Q: What surface of the target, an AIG2-like family protein from Methyloligella, does this nanobody cover?

Target: MPEGMPRHLFVYGTLRRGSQGPMAAQLHAATTWIGPATASGALYDFGSFPGAVFDPRHPGFIVGEVFVMPEDARLLAALDAYEGIAEIEEDGLYRRVEIELRLRDGEHVSAWSYELVEVPPPSRRIPHGDWLKKFSGVD

Starting binder: QVQLQESGGGLVQAGGSLRLSCAASGSSEDDYLMGWYRQAPGKQREFVAISYFDEKNYAGSVKGRFTISRDNAKNTVYLQMNSLEPEDTAVYYCNVDEDFTDYWGQGTQVTVSA

Modelled complex:
Amino acid sequence: MPEGMPRHLFVYGTLRRGSQGPMAAQLHAATTWIGPATASGALYDFGSFPGAVFDPRHPGFIVGEVFVMPEDARLLAALDAYEGIAEIEEDGLYRRVEIELRLRDGEHVSAWSYELVEVPPPSRRIPHGDWLKKFSGVD
Amino acid sequence: QVQLQESGGGLVQAGGSLRLSCAASGSSEDDYLMGWYRQAPGKQREFVAISYFDEKNYAGSVKGRFTISRDNAKNTVYLQMNSLEPEDTAVYYCNVDEDFTDYWGQGTQVTVSA
């Protein structure tokens, strides 16, 4: 019988350790940072925030970080609200999914993350896959 | 503090090949992003390739022609550039992103003549 360890959470945008804001601060205070990680897929640019489409068959990767969440559901509910899940008028931009990550030293773990509901045009693609990079691929 | 030294640039005719190297020093971590950017005169610096472990991302303009690789024991990243064209002429910069800090080399010139 699995007694739940707190589940891992993969963040690749505005919730990463280099980011500012109340939800990022709440996340960082309530969790244990594990380290950098990658997920297979593509990252897209929406101006002030990114979105991911995760795909285990994709040859590219998305750069992010992993946290261990506490067992109670309050943080996960706050994250869902922050990401706009189950909006009343239209579906939100994101859905919460379980994905496989690659950690340092190549270990794989399962984690929650938030992916785009629809695949954006290729012109929004961030080809290096890292929201916090100071340069983006423009060509 | 990380210091980066690029090497391997030079003059090559179109269709030729070059291999760039970038050695990183001053870091105790070997699980960080390493990659290559380039800048032609009068243009913005643009992404070329980046690696994390054995995973690799490429700019569309170089995919299939350039290959990034790394030797984690030496903290060195390589860029194998094949089928070079005059449009690949630029200063190539090594980049390392360690703990939210970007480090850049001084650059190495690659010139591809027609």
């Amino acid at each position: 019988m699995p007694e739940g360890m707190p589940r891992h959470l993969f963040v690749y945008g505005t919730l990463r350790r280099g980011s500012q804001g109340p939800m990022a601060a709440q996340l960082h205070a309530a969790t244990t940072w594990i380290g950098p990680a990658t997920a297979s897929g593509a990252l897209y640019d929406f101006g002030s925030f990114p979105g991911a489409v995760f795909d285990p068959r994709h040859p590219g990767f998305i750069v992010g970080e992993v946290f261990v969440m506490p067992e109670d559901a309050r943080l996960l509910a706050a994250l869902d609200a922050y990401e706009g899940i189950a909006e009343i008028e239209e579906d939100g931009l994101y859905r919460r999914v379980e994905i496989e990550l690659r950690l340092r030293d190549g270990e794989h773990v399962s984690a929650w993350s938030y992916e785009l509901v629809e695949v954006p045009p290729p012109s929004r693609r961030i080809p290096h896959g890292d929201w916090l990079k100071k340069f983006s691929g423009v060509d | 503090q990380v210091q980066l030294q690029e090497s391997g640039g030079g003059l090559v005719q179109a269709g030729g090949s070059l291999r760039l190297s970038c050695a990183a020093s001053g870091s105790s971590e070997d699980d960080y992003l390493m990659g290559w950017y380039r800048q032609a005169p009068g243009k913005q610096r643009e992404f070329v390739a980046i690696s994390y472990f054995d995973e690799k991302n490429y700019a569309g303009s170089v995919k299939g022609r350039f290959t990034i690789s790394r030797d984690n024991a030496k903290n060195t990243v390589y860029l194998q550039m094949n089928s070079l064209e005059p449009e690949d002429t630029a200063v190539y910069y090594c980049n390392v992103d360690e703990d939210f800090t970007d480090y850049w080399g001084q650059g190495t010139q690659v010139t591809v003549s027609a």

A: It covers strands bearing target Thr38, Phe61 and Val63, a loop around His128, and the positive charges of Arg102, Arg104 and Lys133. Numbering is sequential along each chain, not an antibody scheme. All structures and binding effects here are computed, not measured.

Q: The first step is N57H with Y58F, in CDR2. Binder Asn57 lies against target Phe61 and His128 and hydrogen-bonds to their backbone, while binder Tyr58 grazes target Pro127. Is this a gain or a loss for binding?

A: A large predicted loss, with no reliable pose. Histidine's ring probably cannot reproduce the small amide's backbone bonds.

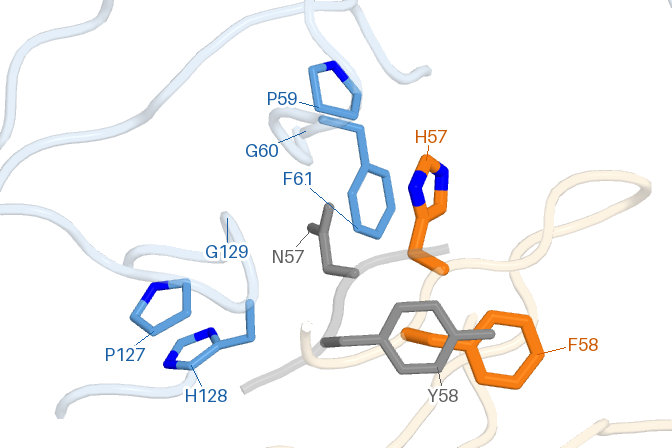
N57H and Y58F near target Phe61, Pro127 and His128, with old side chains gray, new ones orange and target residues blue. Throughout, dashed lines are the polar contacts of just the one model drawn; the description keeps to bonds found in a majority of the models.

Q: Judge E55P with D97E. Binder Glu55 hydrogen-bonds to target Thr38 and rests on Phe61; Asp97, in CDR3, sits near the like-charged target Asp130. Does binding drop?

A: Yes, it is predicted to drop. Pro55 meets target Phe61 and Arg102, and Glu97 forms a salt bridge with target Lys133 but stays near Asp130. Proline may distort CDR2, since binder Phe53 also leaves target Arg104.

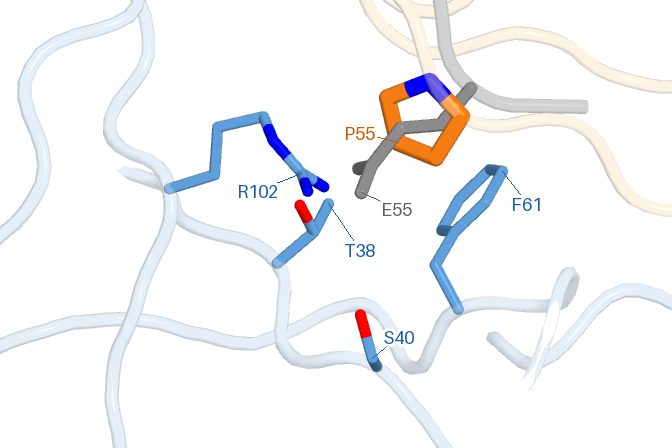
E55P beside target Thr38, Phe61 and Arg102.

Q: F53W with N57D changes binder Phe53, which lies on target Arg102 and Arg104, and the backbone-bonding Asn57. Does it bind more tightly than the best design so far?

A: No, modelled binding is far weaker, and the binder has no dependable placement. Aspartate lacks asparagine's side-chain hydrogen-bond donor, a plausible cause, though tryptophan's bulk may contribute.

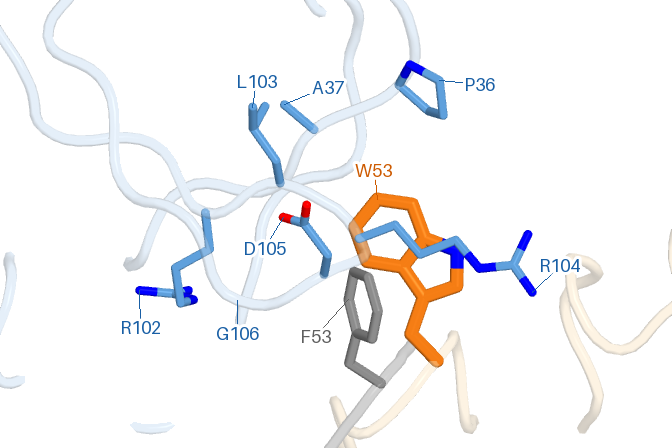
F53W beside target Pro36, Arg102 and Arg104.

Q: Y58N with D97N alters the binder's light touch on target Pro127 and its charge near target Asp130. Is the effect on affinity positive, negative, or null?

A: Negative, by prediction. Removing a repulsion might seem helpful, but the pose is too uncertain for contacts to explain the result.

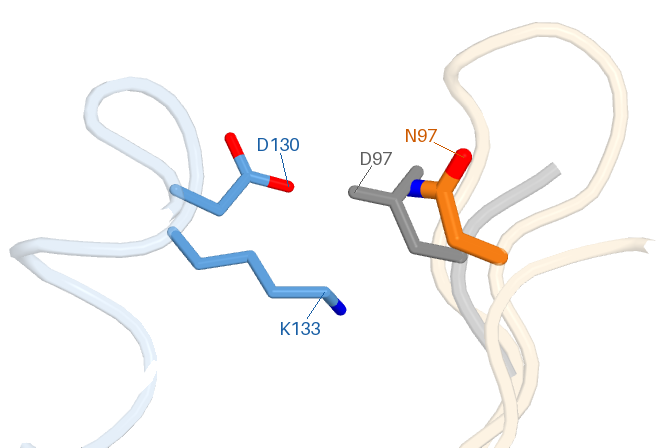
D97N near target Asp130 and Lys133.

Q: In K56T with F100G, binder Lys56 skims target Pro59, Gly60 and Phe61, and CDR3's Phe100 leans on target Glu65. Gain or loss?

A: A computed loss. Thr56 stays marginal and Gly100 holds no lasting contact. Some packing appears elsewhere, but binder Leu33 loses its hold on target Phe61 and Val63, and the bond to target Thr38 goes. Removing the ring may leave CDR3 less supported.

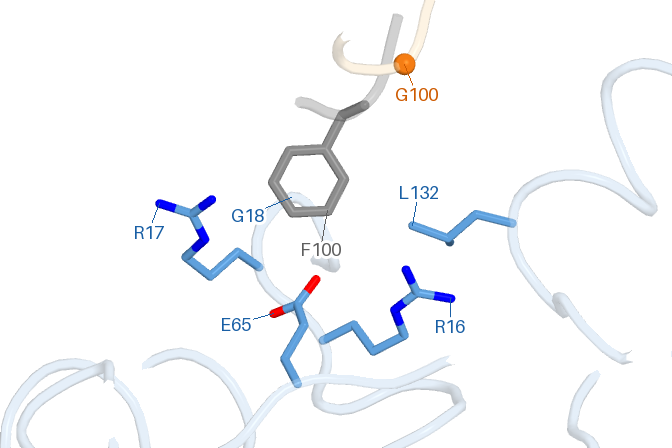
F100G near target Arg17, Glu65 and Leu132.

Q: Judge I50M with F100Y. Binder Ile50 touches target Phe61, and Phe100 touches target Glu65. Does binding drop?

A: No, predicted binding climbs, and both replacements are carried forward. Met50 reaches target His128 as well as Phe61. Tyr100 hydrogen-bonds to target Glu65 and nestles against Arg17, Gly18 and Leu132, though binder Leu33 leaves target Phe61. The longer chain, the added hydroxyl or both could be responsible.

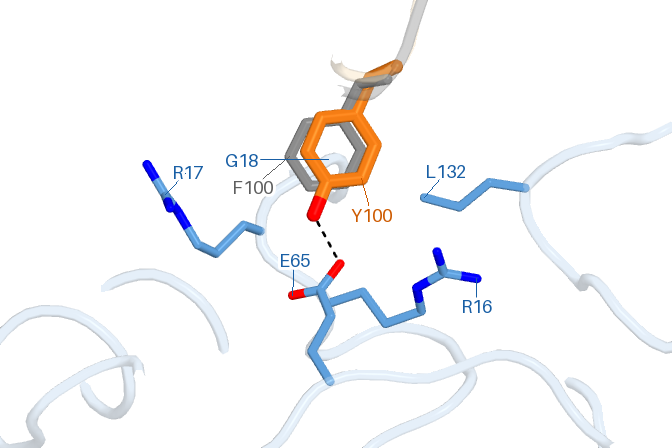
F100Y among target Arg17, Gly18, Glu65 and Leu132.

Q: Y52G with E55P replaces binder Tyr52, spread over target Pro36, Thr38, Phe61 and Val63, and binder Glu55, bonded to target Thr38. Is binding tighter?

A: No, it is expected to be far weaker, and no trustworthy pose emerges. Glycine removes a broad cover for the strands, and proline may compound that by restricting the loop.

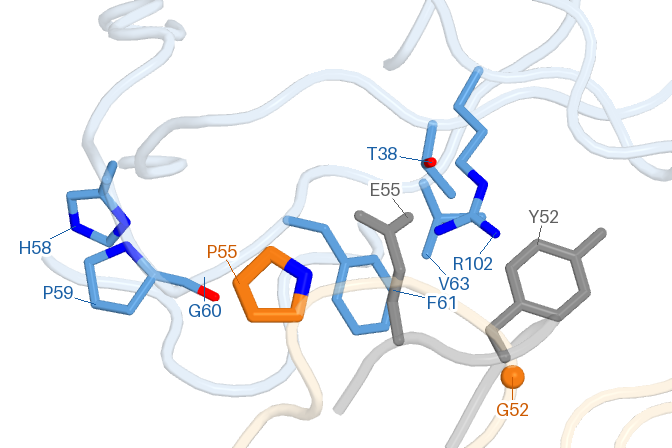
Y52G and E55P laid onto the earlier design's pose, near target Thr38, Phe61 and Val63.

Q: E55K with Y58F reverses the binder's charge beside target Thr38 and Phe61 and removes a hydroxyl near target Pro127. Positive, negative, or null?

A: About null in the prediction, so neither is kept. The pose shifts, and Lys55 hydrogen-bonds to target Ser40 and the backbone of Pro56 and His58, while binder Phe58 still grazes target Pro127. Binder Met50 and Tyr100 lose some packing, which may cancel the gains.

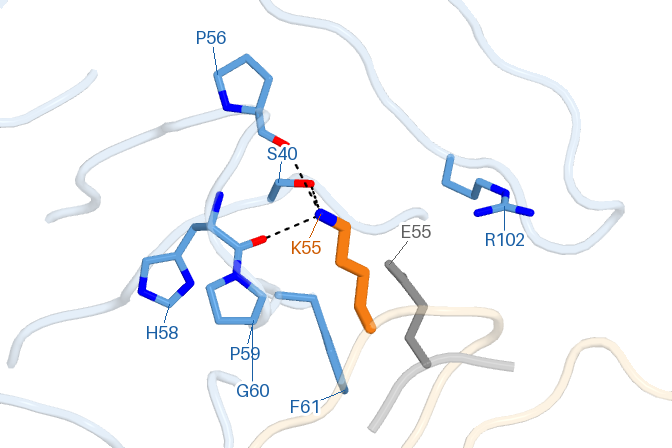
E55K near target Ser40, Pro56, His58 and Phe61.

Q: Take F53L with D54F. Binder Phe53 now touches target Pro36, Ala37, Thr38, Leu103 and Arg104, and binder Asp54 forms a salt bridge with target Arg102. Gain or loss?

A: A large modelled loss. Leu53 keeps only target Pro36, Ala37 and Arg104, while Phe54 lies on target Arg102, Asp105 and Gly106. That packing probably cannot repay the lost salt bridge and the lost bond from binder Glu55 to target Thr38.

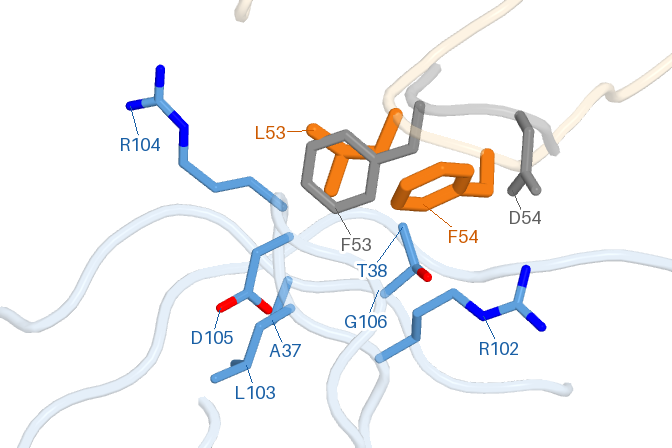
F53L and D54F beside target Ala37, Arg102 and Arg104.

Q: Judge D54E with D102E. These binder aspartates pair with target Arg102 and Lys133, respectively. Does binding drop?

A: Yes, computed binding drops. Both salt bridges survive, but the binder shifts, gaining some contacts while Met50 leaves target His128 and Tyr100 leaves target Arg17 and Leu132. Side-chain length seems to matter as well as charge.

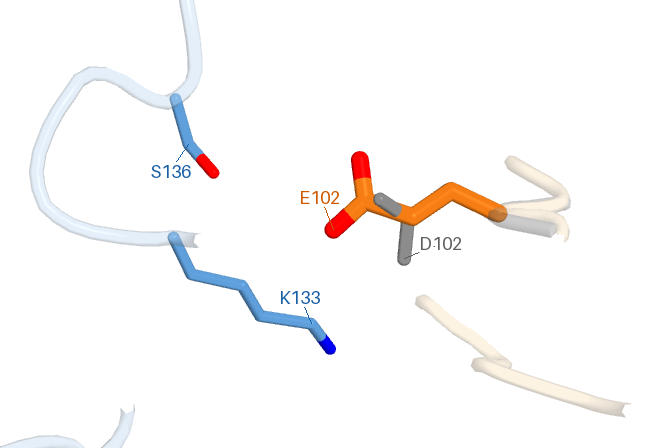
D102E near target Lys133 and Ser136, with the old binder laid onto the new pose.

Q: K56I with N57Y replaces binder Lys56, which brushes target Pro59 and Phe61, and binder Asn57, bonded to the target backbone. Does this bind more tightly?

A: No, predicted binding is far weaker, without a settled pose. Tyrosine is probably too large for a place so close to the target's main chain.

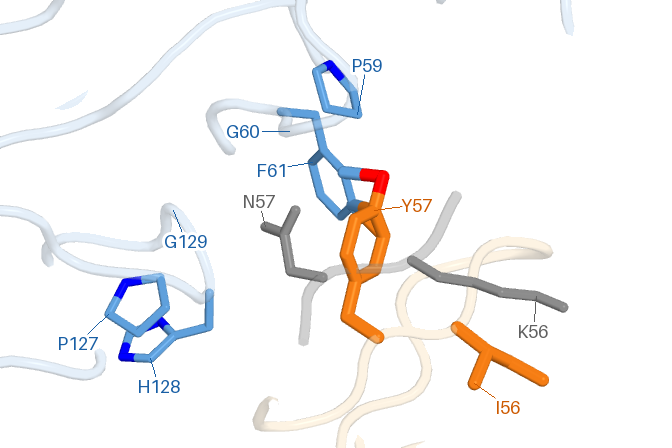
N57Y and K56I near target Pro59, Phe61 and His128.

Q: In A59F with N95D, binder Ala59 has no stable contact, and Asn95 hydrogen-bonds to target Lys133. Is the effect positive, negative, or null?

A: Negative, as modelled. Phe59 only brushes target Pro127, while Asp95 forms a salt bridge with target Lys133. These contacts do not explain the decline.

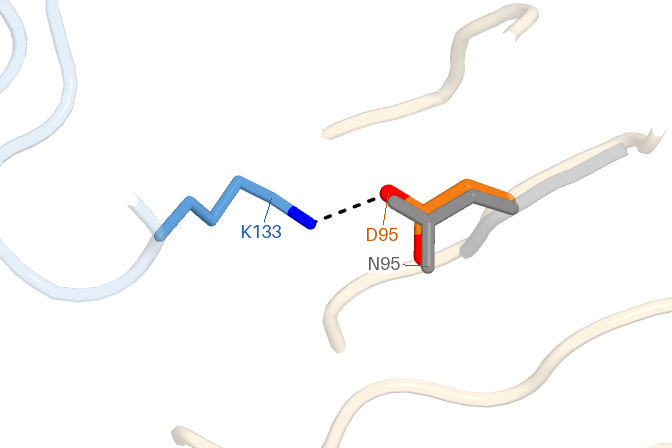
N95D beside target Lys133.

Q: D54A with E55V removes the binder's acids that engage target Arg102 and Thr38. Gain or loss?

A: A large loss is predicted, with no convincing placement. Neither new side chain can form a salt bridge or hydrogen bond, so CDR2 probably loses neighboring polar anchors together.

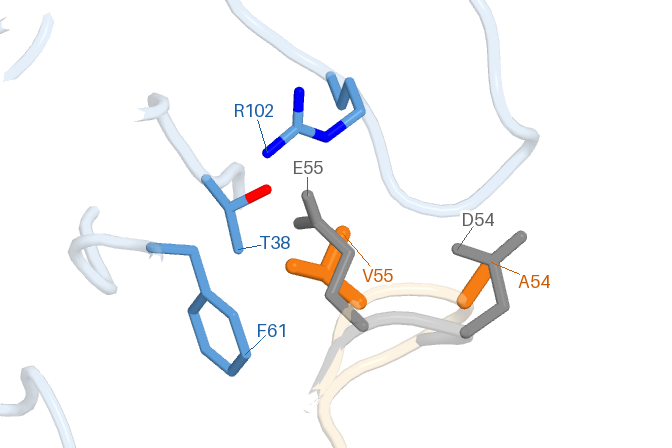
E55V and D54A near target Thr38, Phe61 and Arg102.

Q: Judge L33I with K56F. CDR1's Leu33 now only skims target Val63, Asp130 and Lys133, and binder Lys56 skims target Pro59 and Phe61. Does binding drop?

A: No, it climbs in the prediction, and both replacements join the best design so far. Ile33 settles on target Val63, while Phe56 remains peripheral. A better hydrophobic fit at Val63 is plausible, but the two effects cannot be separated.

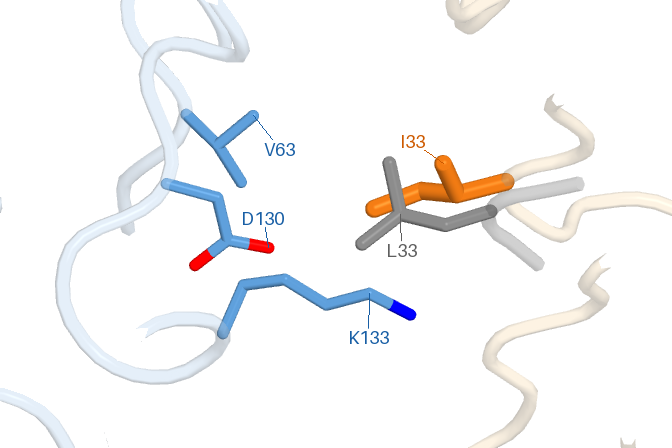
L33I near target Val63, Asp130 and Lys133.

Q: I33M with F53M changes that binder isoleucine on target Val63, and the binder ring spanning target Pro36 to Thr38 and Arg102 to Arg104. Is binding tighter?

A: Yes, it is computed to be tighter, and both are kept. Met33 holds target Val63, and Met53 touches just target Leu103 and Arg104. Binder Tyr100 trades its hydrogen bond to target Glu65 for bonds to Arg16 and Asp130, binder Tyr58 gains a backbone hydrogen bond with target Arg125, and binder Asp97 no longer crowds target Asp130. The flexible methionines may let the wider interface settle.

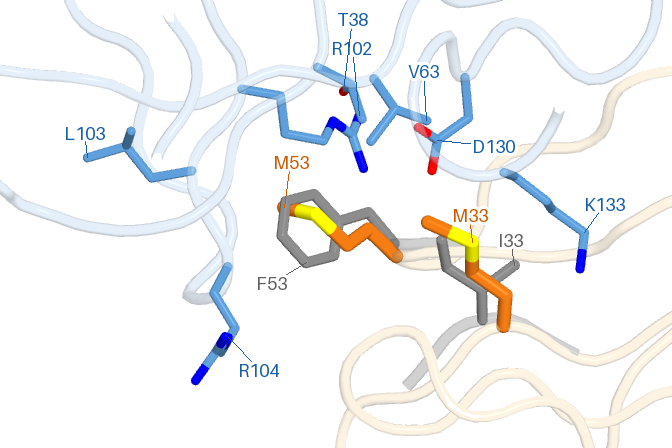
F53M and I33M near target Val63, Leu103 and Arg104.

Q: Y52N with N57D replaces the binder's ring over target Thr38, Phe61 and Val63, and its amide on the target backbone. Positive, negative, or null?

A: Strongly negative by prediction, leaving the pose unresolved. Losing both aromatic cover and a hydrogen-bond donor likely undermines the grip around target Phe61.

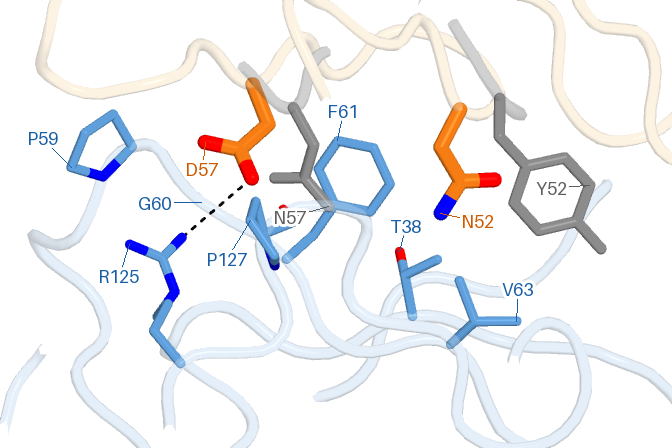
N57D and Y52N near target Thr38, Phe61 and Val63.

Q: Y52V with E55F changes the same binder tyrosine, plus Glu55, which bonds to target Thr38 and touches Phe61 and Arg102. Gain or loss?

A: A large computed loss. Val52 keeps target Thr38 and Phe61 but misses Val63, and binder Phe55 packs without the hydrogen bond. The pose moves, pulling binder Asp31 off target Arg104, which pairs with binder Asp99 instead. Valine may be too short, and phenylalanine a poor substitute for a polar chain.

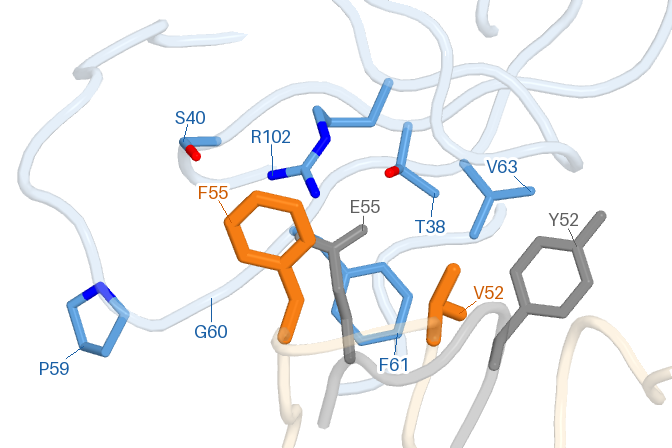
E55F and Y52V near target Thr38, Phe61, Val63 and Arg102.

Q: Judge N57D with D97T. Binder Asn57 still bonds to the backbone of target Phe61 and His128, and binder Asp97 now pairs with target Lys133. Does binding drop?

A: Yes, predicted binding drops steeply, and no pose is credible. Aspartate probably mismatches that backbone, while threonine cannot keep the salt bridge.

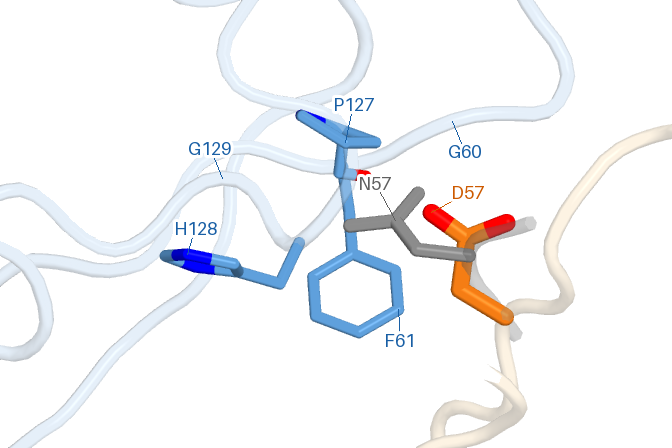
N57D beside target Phe61 and His128.

Q: Which design comes out best overall?

A: The one carrying L33M, I50M, F53M, K56F and F100Y. It is predicted to bind far better than the start, with a confidently modelled interface.

Final binder: QVQLQESGGGLVQAGGSLRLSCAASGSSEDDYMMGWYRQAPGKQREFVAMSYMDEFNYAGSVKGRFTISRDNAKNTVYLQMNSLEPEDTAVYYCNVDEDYTDYWGQGTQVTVSA

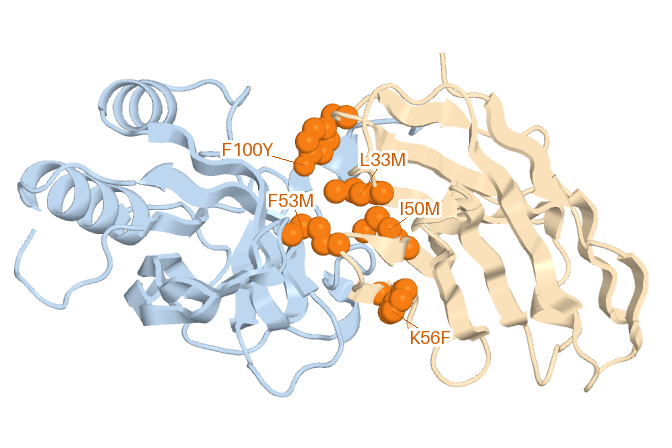
The final complex, with the target pale blue, the binder pale orange and side chains that differ from the start as orange spheres.

Q: What does this target want from a binder?

A: The predictions favor a CDR2 fitted around target Phe61, with binder Asn57 as a small amide on the backbone and Tyr52 as an aromatic cover for the strands. Every variant replacing either fares far worse, though each carries a second replacement.

They also favor flexible hydrophobic methionines at binder positions 33, 50 and 53, against target Val63, Phe61 and Leu103, and a tyrosine at binder position 100 that both packs and hydrogen-bonds. Binder position 55 seems to suit a long polar chain. Target Arg104 pairs with binder Asp31, and target Lys133 with binder Asn95, Asp97 and Asp102.

With the caution due to paired replacements, the predictions argue against shrinking binder positions 52 or 100, disturbing Asp54 or Asn57, putting proline or a hydrophobic residue at 55, and assuming that another salt bridge must help.